Mutating a nanobody against ribosomal silencing factor RsfS

A tryptophan on a strand of ribosomal silencing factor RsfS was the site's most distinctive residue, lying among other aromatic and aliphatic side chains. All structures and binding effects here were computational predictions, with no experimental measurements behind them.

Target sequence: MEVVEIAKIAQQALEDKMGEDIKVLDLKGISNIADYFVIASGNNVNHLRAMADEVEQKLFKVGVKLHHSEGYSVATWILLDFGNILVHLFNKEQREFYSLDHLWGDAKNV

Starting nanobody: QVQLQESGGGLVQAGGSLRLSCAASGSVTILDFMGWYRQAPGKQREFVAISYDGLTYYAGSVKGRFTISRDNAKNTVYLQMNSLEPEDTAVYYCNVFTPLGEYWGQGTQVTVSA

Here is the predicted structure of the unmutated complex.
Amino acid sequence: MEVVEIAKIAQQALEDKMGEDIKVLDLKGISNIADYFVIASGNNVNHLRAMADEVEQKLFKVGVKLHHSEGYSVATWILLDFGNILVHLFNKEQREFYSLDHLWGDAKNV
Amino acid sequence: QVQLQESGGGLVQAGGSLRLSCAASGSVTILDFMGWYRQAPGKQREFVAISYDGLTYYAGSVKGRFTISRDNAKNTVYLQMNSLEPEDTAVYYCNVFTPLGEYWGQGTQVTVSA
């Protein structure tokens, strides 16, 4: 299974949980830490956790294991590390406050 | 669990340069956002610059004059400020955004005289 196909499964998981402003970014040649970022916003702690749970569950079903996660408990930013893919789940207000979408402006949305 | 220590502020004439430093202690990695904000008297705190994974973004008012950089070995973020203008006068705050929390320094005063 190609890495981009895995990222699209993560995207679908986020859509199924009503994630907002979902982006799948190709960062090959740009990022030092991953090939793809999958980015979404959630409205509150419970929403962000539900999104994280769905991504992990759907990727597990296709044989993709979570390597590392941070921020599940605090849930203002949940980071899910699947190796070549990082999933970033942000509180909507913090994503806007930190201007995060501008940071990746040169990355191709796939 | 992150403590931030800012330095490098001061008084400088218009057209001059300053370099701000912010040393972070605690659990900060290349996977965390580090940035600079500023607040002039009577104004709201405004974005200046942010860095993540070697990527950077700048407020329009400072683009081309200010440069953010990181020394990951020292857990330190810098703001090189060139061609300073009186409008750049403010308290400059270092910021770190991690999955575990948001952390702010106490600020360092930059004053640019005509």

Numbering ran sequentially along each chain, without an antibody scheme. Every mutation was in the binder, and each round was compared with the parent sequence, the best design up to then.

1. The first round combined D32->S in CDR1 with Y52->F in CDR2. D32 had grazed target W77, while Y52 had packed against target I33, F37 and L103. The pair was predicted to strengthen binding and became the parent sequence. S32 remained peripheral, but F52 added target W77 and W104. Dropping the hydroxyl may have suited this nonpolar patch.

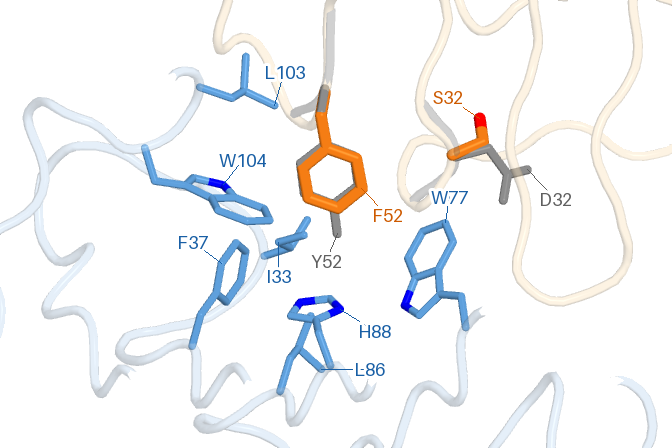
Y52->F and D32->S near target I33, F37, W77 and L103, with old side chains gray, new ones orange and target residues blue. Only one of the repeated predictions is pictured each time, with dashes for its possible hydrogen bonds; some don't hold up in repeat predictions, and the text doesn't count them.

2. Next came F33->P, L55->F and N95->G, one in each CDR. F33 had nestled among target W77, F90, L100, L103 and W104, L55 had touched target I30 and L103, and N95 had hydrogen-bonded to target Y98. Binding was predicted to weaken greatly, and no reliable pose emerged. Losing the well-surrounded F33 ring was a plausible cause, though not an isolated one.

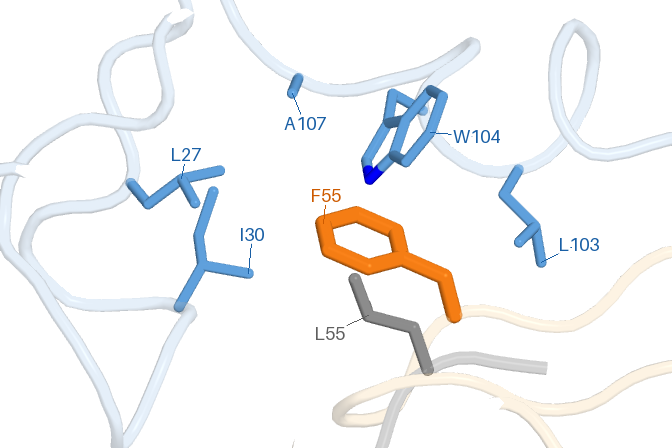
L55->F beside target L27, I30, L103 and W104.

3. F97->N and T98->W altered CDR3. Binder F97 had rested against target W77, F90, Q94 and Y98, whereas T98 had only brushed W77. This variant came out far behind in the prediction, with its placement uncertain. A small amide probably made a poor substitute for a ring among aromatics.

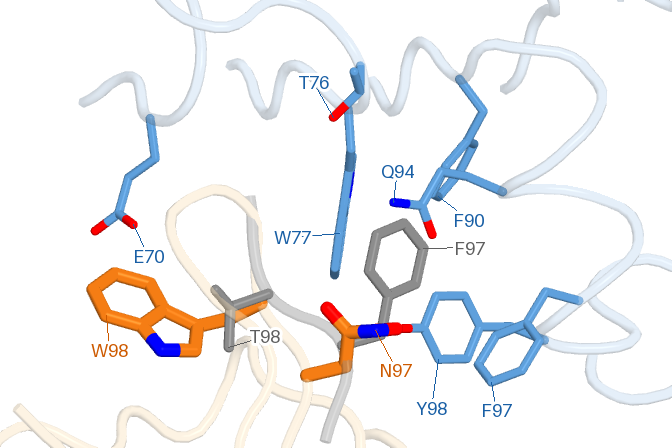
F97->N and T98->W near target W77, F90, Q94 and Y98.

4. L55->S shortened the leucine beside target I30 and L103, and F97->I replaced the ring against target W77, F90, Q94 and Y98. The mutations were predicted to diminish binding. S55 kept only L103 and I97 only Y98, while binder N95 lost its hydrogen bond. Hydrophobicity alone seemed insufficient at position 97, although the smaller serine could have contributed.

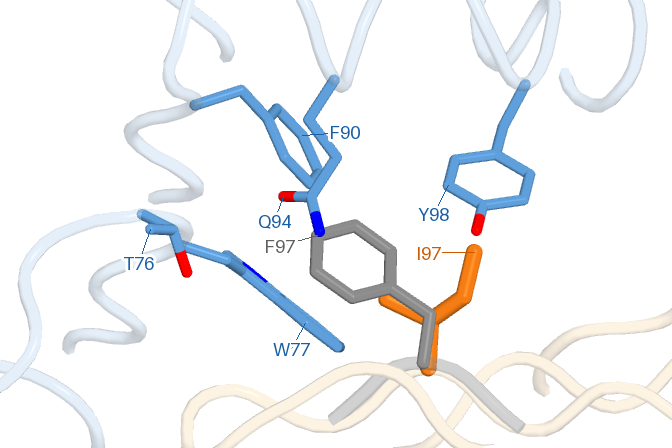
F97->I beside target W77, F90, Q94 and Y98.

5. This round introduced V28->S, D53->Y and Y57->D. V28 had lacked a steady partner, D53 had hydrogen-bonded to target S31 and touched I33, and Y57 had lain against target H102 and L103. The trio was predicted to stabilize the complex and was carried forward. Y53 bonded to S31 through its backbone and packed on I33, D57 hydrogen-bonded to H102, and S28 skimmed target E70. Binder I30 also gained packing on target H68 and a backbone hydrogen bond to E70, so better seating of CDR1 may have helped.

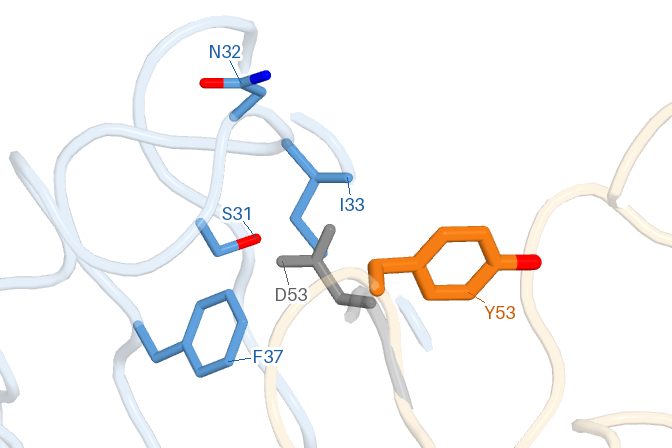
D53->Y near target S31, N32, I33 and F37.

6. F52->Y restored the hydroxyl on a ring that by then touched target I33, F37, W77 and H88. Alongside it, E102->D shortened a CDR3 residue hydrogen-bonded to target Q94 and Y98. The design was predicted to bind worse. Y52 gained a hydrogen bond to H88 but left I33, and D102 no longer reached Q94. The new bond apparently did not repay those losses.

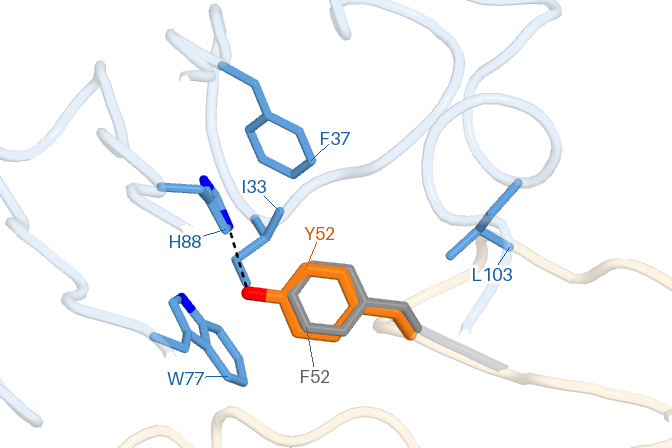
F52->Y among target I33, F37, W77 and H88.

7. F33->I, Y53->R and P99->K were tried together. F33 had filled the hydrophobic patch between target W77 and W104, Y53 had engaged target S31 and I33, and P99 in CDR3 had packed on target E70 and W77. The prediction put this variant far behind. K99 formed a salt bridge with E70, but binder I33 missed target W104, R53 lost the S31 bond, and binder I30 lost its hold on H68 and E70. Disturbed packing likely outweighed the charge pair.

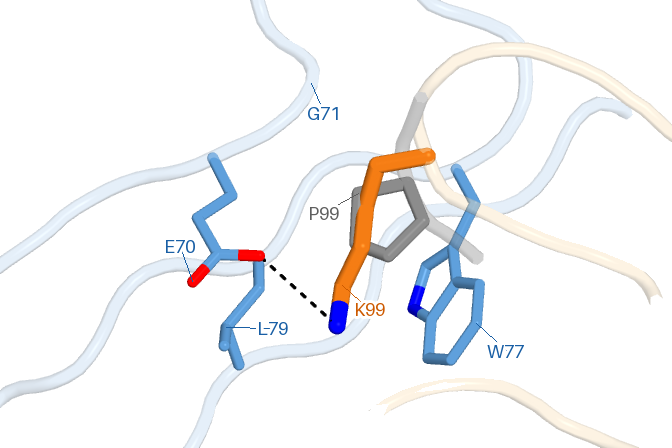
P99->K near target E70, G71, W77 and L79.

8. I30->N changed the CDR1 residue lying on target H68 and E70, and D57->H changed the hydrogen-bond partner of target H102. Predicted binding was essentially unchanged, and the parent sequence stayed. N30 made only faint contact, while H57 packed on H102 and L103 without the bond. Binder L55 picked up target L27, possibly compensating.

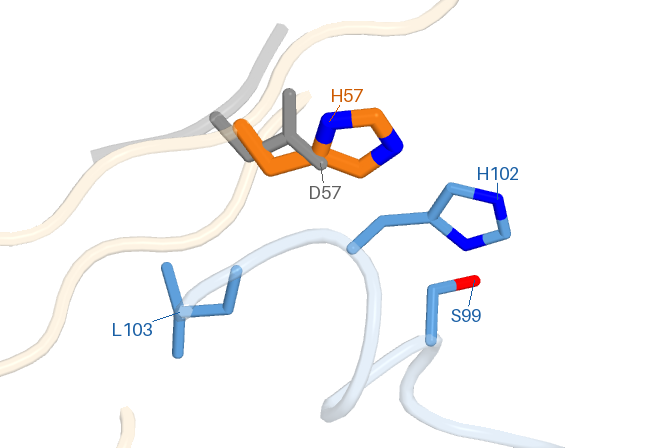
D57->H beside target S99, H102 and L103.

9. I50->L in CDR2 was paired with F97->G. I50 had touched target Y98 and L103, and binder F97 had spanned target W77, F90, Q94 and Y98. These mutations were predicted to destabilize the complex severely. L50 retained only Y98, G97 scarcely met the target, and binder I30 lost H68 and E70. Removing the ring presumably left a gap in the aromatic cluster.

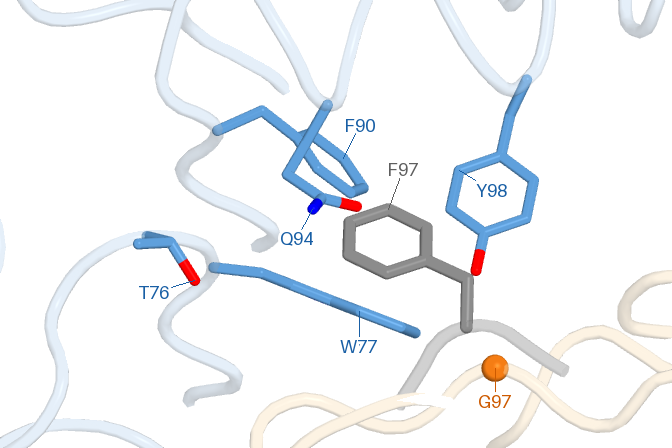
F97->G near target W77, F90, Q94 and Y98.

10. T29->S and L100->E changed two peripheral residues: T29 in CDR1 had grazed target E70, and binder L100 in CDR3 had brushed target G71 and V74. The pair was predicted to boost binding, giving a new parent sequence. S29 hydrogen-bonded to E70 and E100 to the G71 backbone, while binder I30 and P99 gained target L79. These additions seemingly outweighed any repulsion between E100 and the nearby E70.

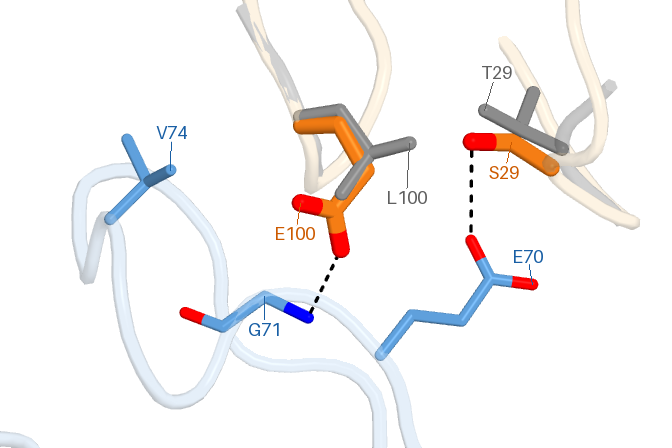
L100->E and T29->S near target E70, G71 and V74.

11. The next mutations were T56->M in CDR2 and T98->E, at residues that had scarcely reached target L103 and W77, respectively. The variant came out about level in the prediction and was not kept. Both replacements stayed marginal, which probably explained the tolerance.

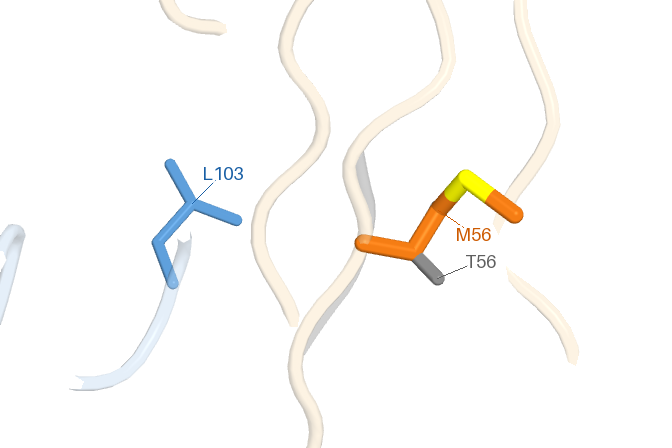
T56->M beside target L103.

12. I50->E put a charge where isoleucine had met target Y98 and L103, and P99->G removed the ring lying on target E70, W77 and L79. Binding was predicted to diminish sharply. E50 lost Y98, G99 barely reached its neighbours, and binder I30 lost H68, E70 and L79. A carboxylate beside nonpolar residues and a looser CDR3 were both plausible causes.

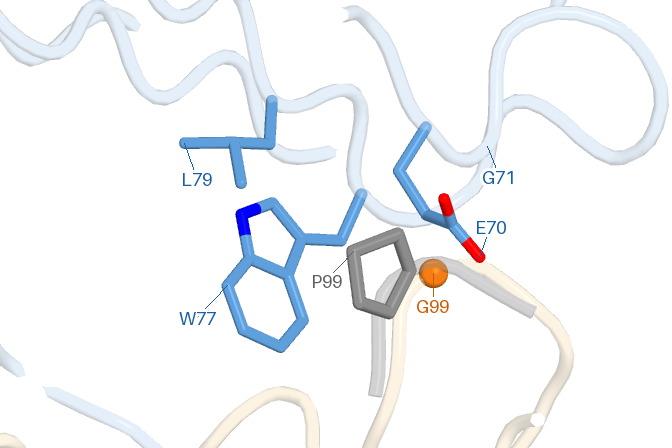
P99->G near target E70, G71, W77 and L79.

13. G54->L enlarged a CDR2 glycine that had skirted target I30, and E100->D shortened the side chain bonded to the target G71 backbone. This design was predicted to bind much worse. L54 packed on I30, but binder F52 lost target I33 and H88 while gaining W104. D100 lost its hydrogen bond yet remained near E70. Added bulk may have displaced CDR2, and the aspartate perhaps kept the repulsion without the benefit.

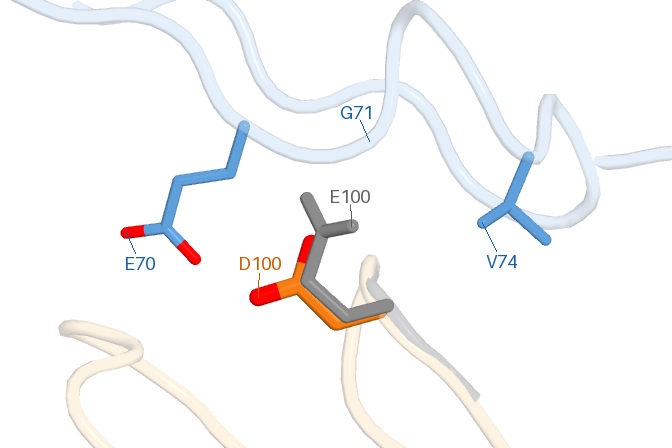
E100->D near target E70, G71 and V74.

14. S32->A, Y53->D and G54->V followed. S32 had brushed target W77, Y53 had engaged target S31 and I33, and G54 had lightly touched target I30. Together they were predicted to weaken binding. A32 stayed peripheral, and D53 hydrogen-bonded to S31 and the target N32 backbone. V54 packed on I30, while binder L55 lost that contact, suggesting that a side chain at position 54 crowded its neighbour.

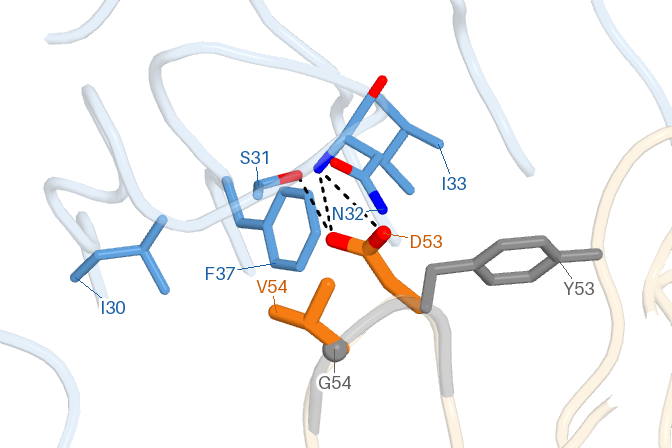
Y53->D and G54->V beside target I30, S31, N32 and I33.

15. S28->R, S29->Y and F33->Y all fell in CDR1. S28 had skimmed target E70, S29 had hydrogen-bonded to it, and F33 had contacted target W77, F90, L100, L103 and W104. The set was predicted to destabilize the complex strongly. R28 found no steady partner, Y29 packed on E70 without the bond, and Y33 touched only target Y98 and L100. Binder I30 also lost its contacts. The hydrophobic patch may have had no room for a hydroxyl, though the other mutations could also have unseated the loop.

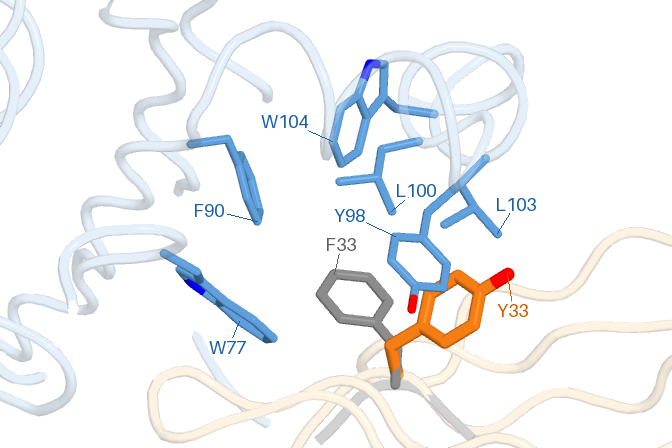
F33->Y among target W77, F90, Y98, L100, L103 and W104.

16. F33->H, I50->F and F52->M were combined. F33 had occupied the patch between target W77 and W104, I50 had touched target Y98 and L103, and F52 had met target I33, F37, W77 and H88. The result was predicted to bind far worse, in a shifted pose. H33 kept only W77, F50 kept only L103, and M52 lay against target W77, L103 and W104. Binder S29 and I30 lost their bonds to E70. Changing this much of the core probably spoiled its fit.

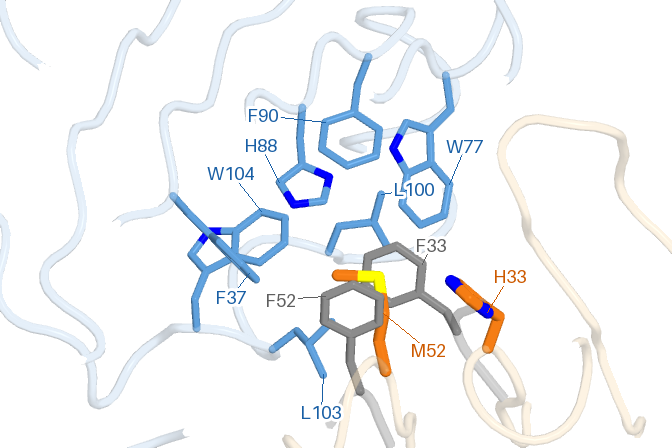
F52->M and F33->H near target F37, W77, H88, F90 and W104.

The best design was that of round 10, carrying V28->S, T29->S, D32->S, Y52->F, D53->Y, Y57->D and L100->E. It was predicted to bind far better than the starting nanobody, with a confidently modelled interface.

Final sequence: QVQLQESGGGLVQAGGSLRLSCAASGSSSILSFMGWYRQAPGKQREFVAISFYGLTDYAGSVKGRFTISRDNAKNTVYLQMNSLEPEDTAVYYCNVFTPEGEYWGQGTQVTVSA

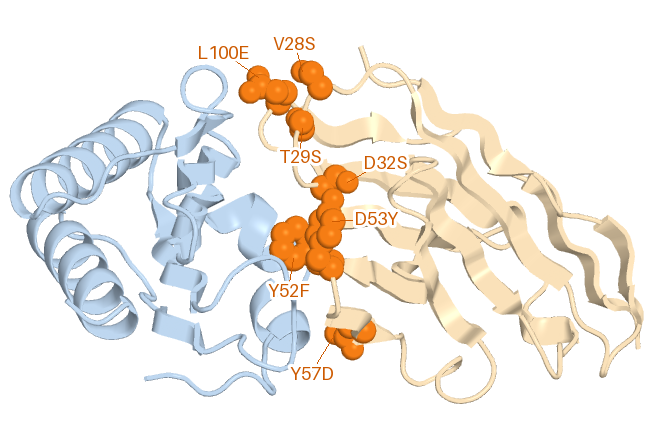
The final complex, with the target pale blue, the binder pale orange and side chains differing from the start as orange spheres.

No mutation was tested alone, so the preferences were inferred from combinations. The predictions favored phenylalanines at binder positions 33, 52 and 97, all against target W77 and its largely hydrophobic surroundings. Around them they favored aliphatic I50 and L55 near target L103, a compact G54, Y53 beside target I33, and P99 on target W77.

At the rim, the predictions favored hydrogen bonds: binder S29 to target E70, E100 to the target G71 backbone, and N95 and E102 to target Y98. Binder positions 30, 56, 57 and 98 tolerated the substitutions made in rounds 8 and 11. The changes to avoid were replacing the core phenylalanines, adding bulk at 54, shortening the glutamates at 100 and 102, and trading nonpolar packing for a new hydrogen bond or salt bridge.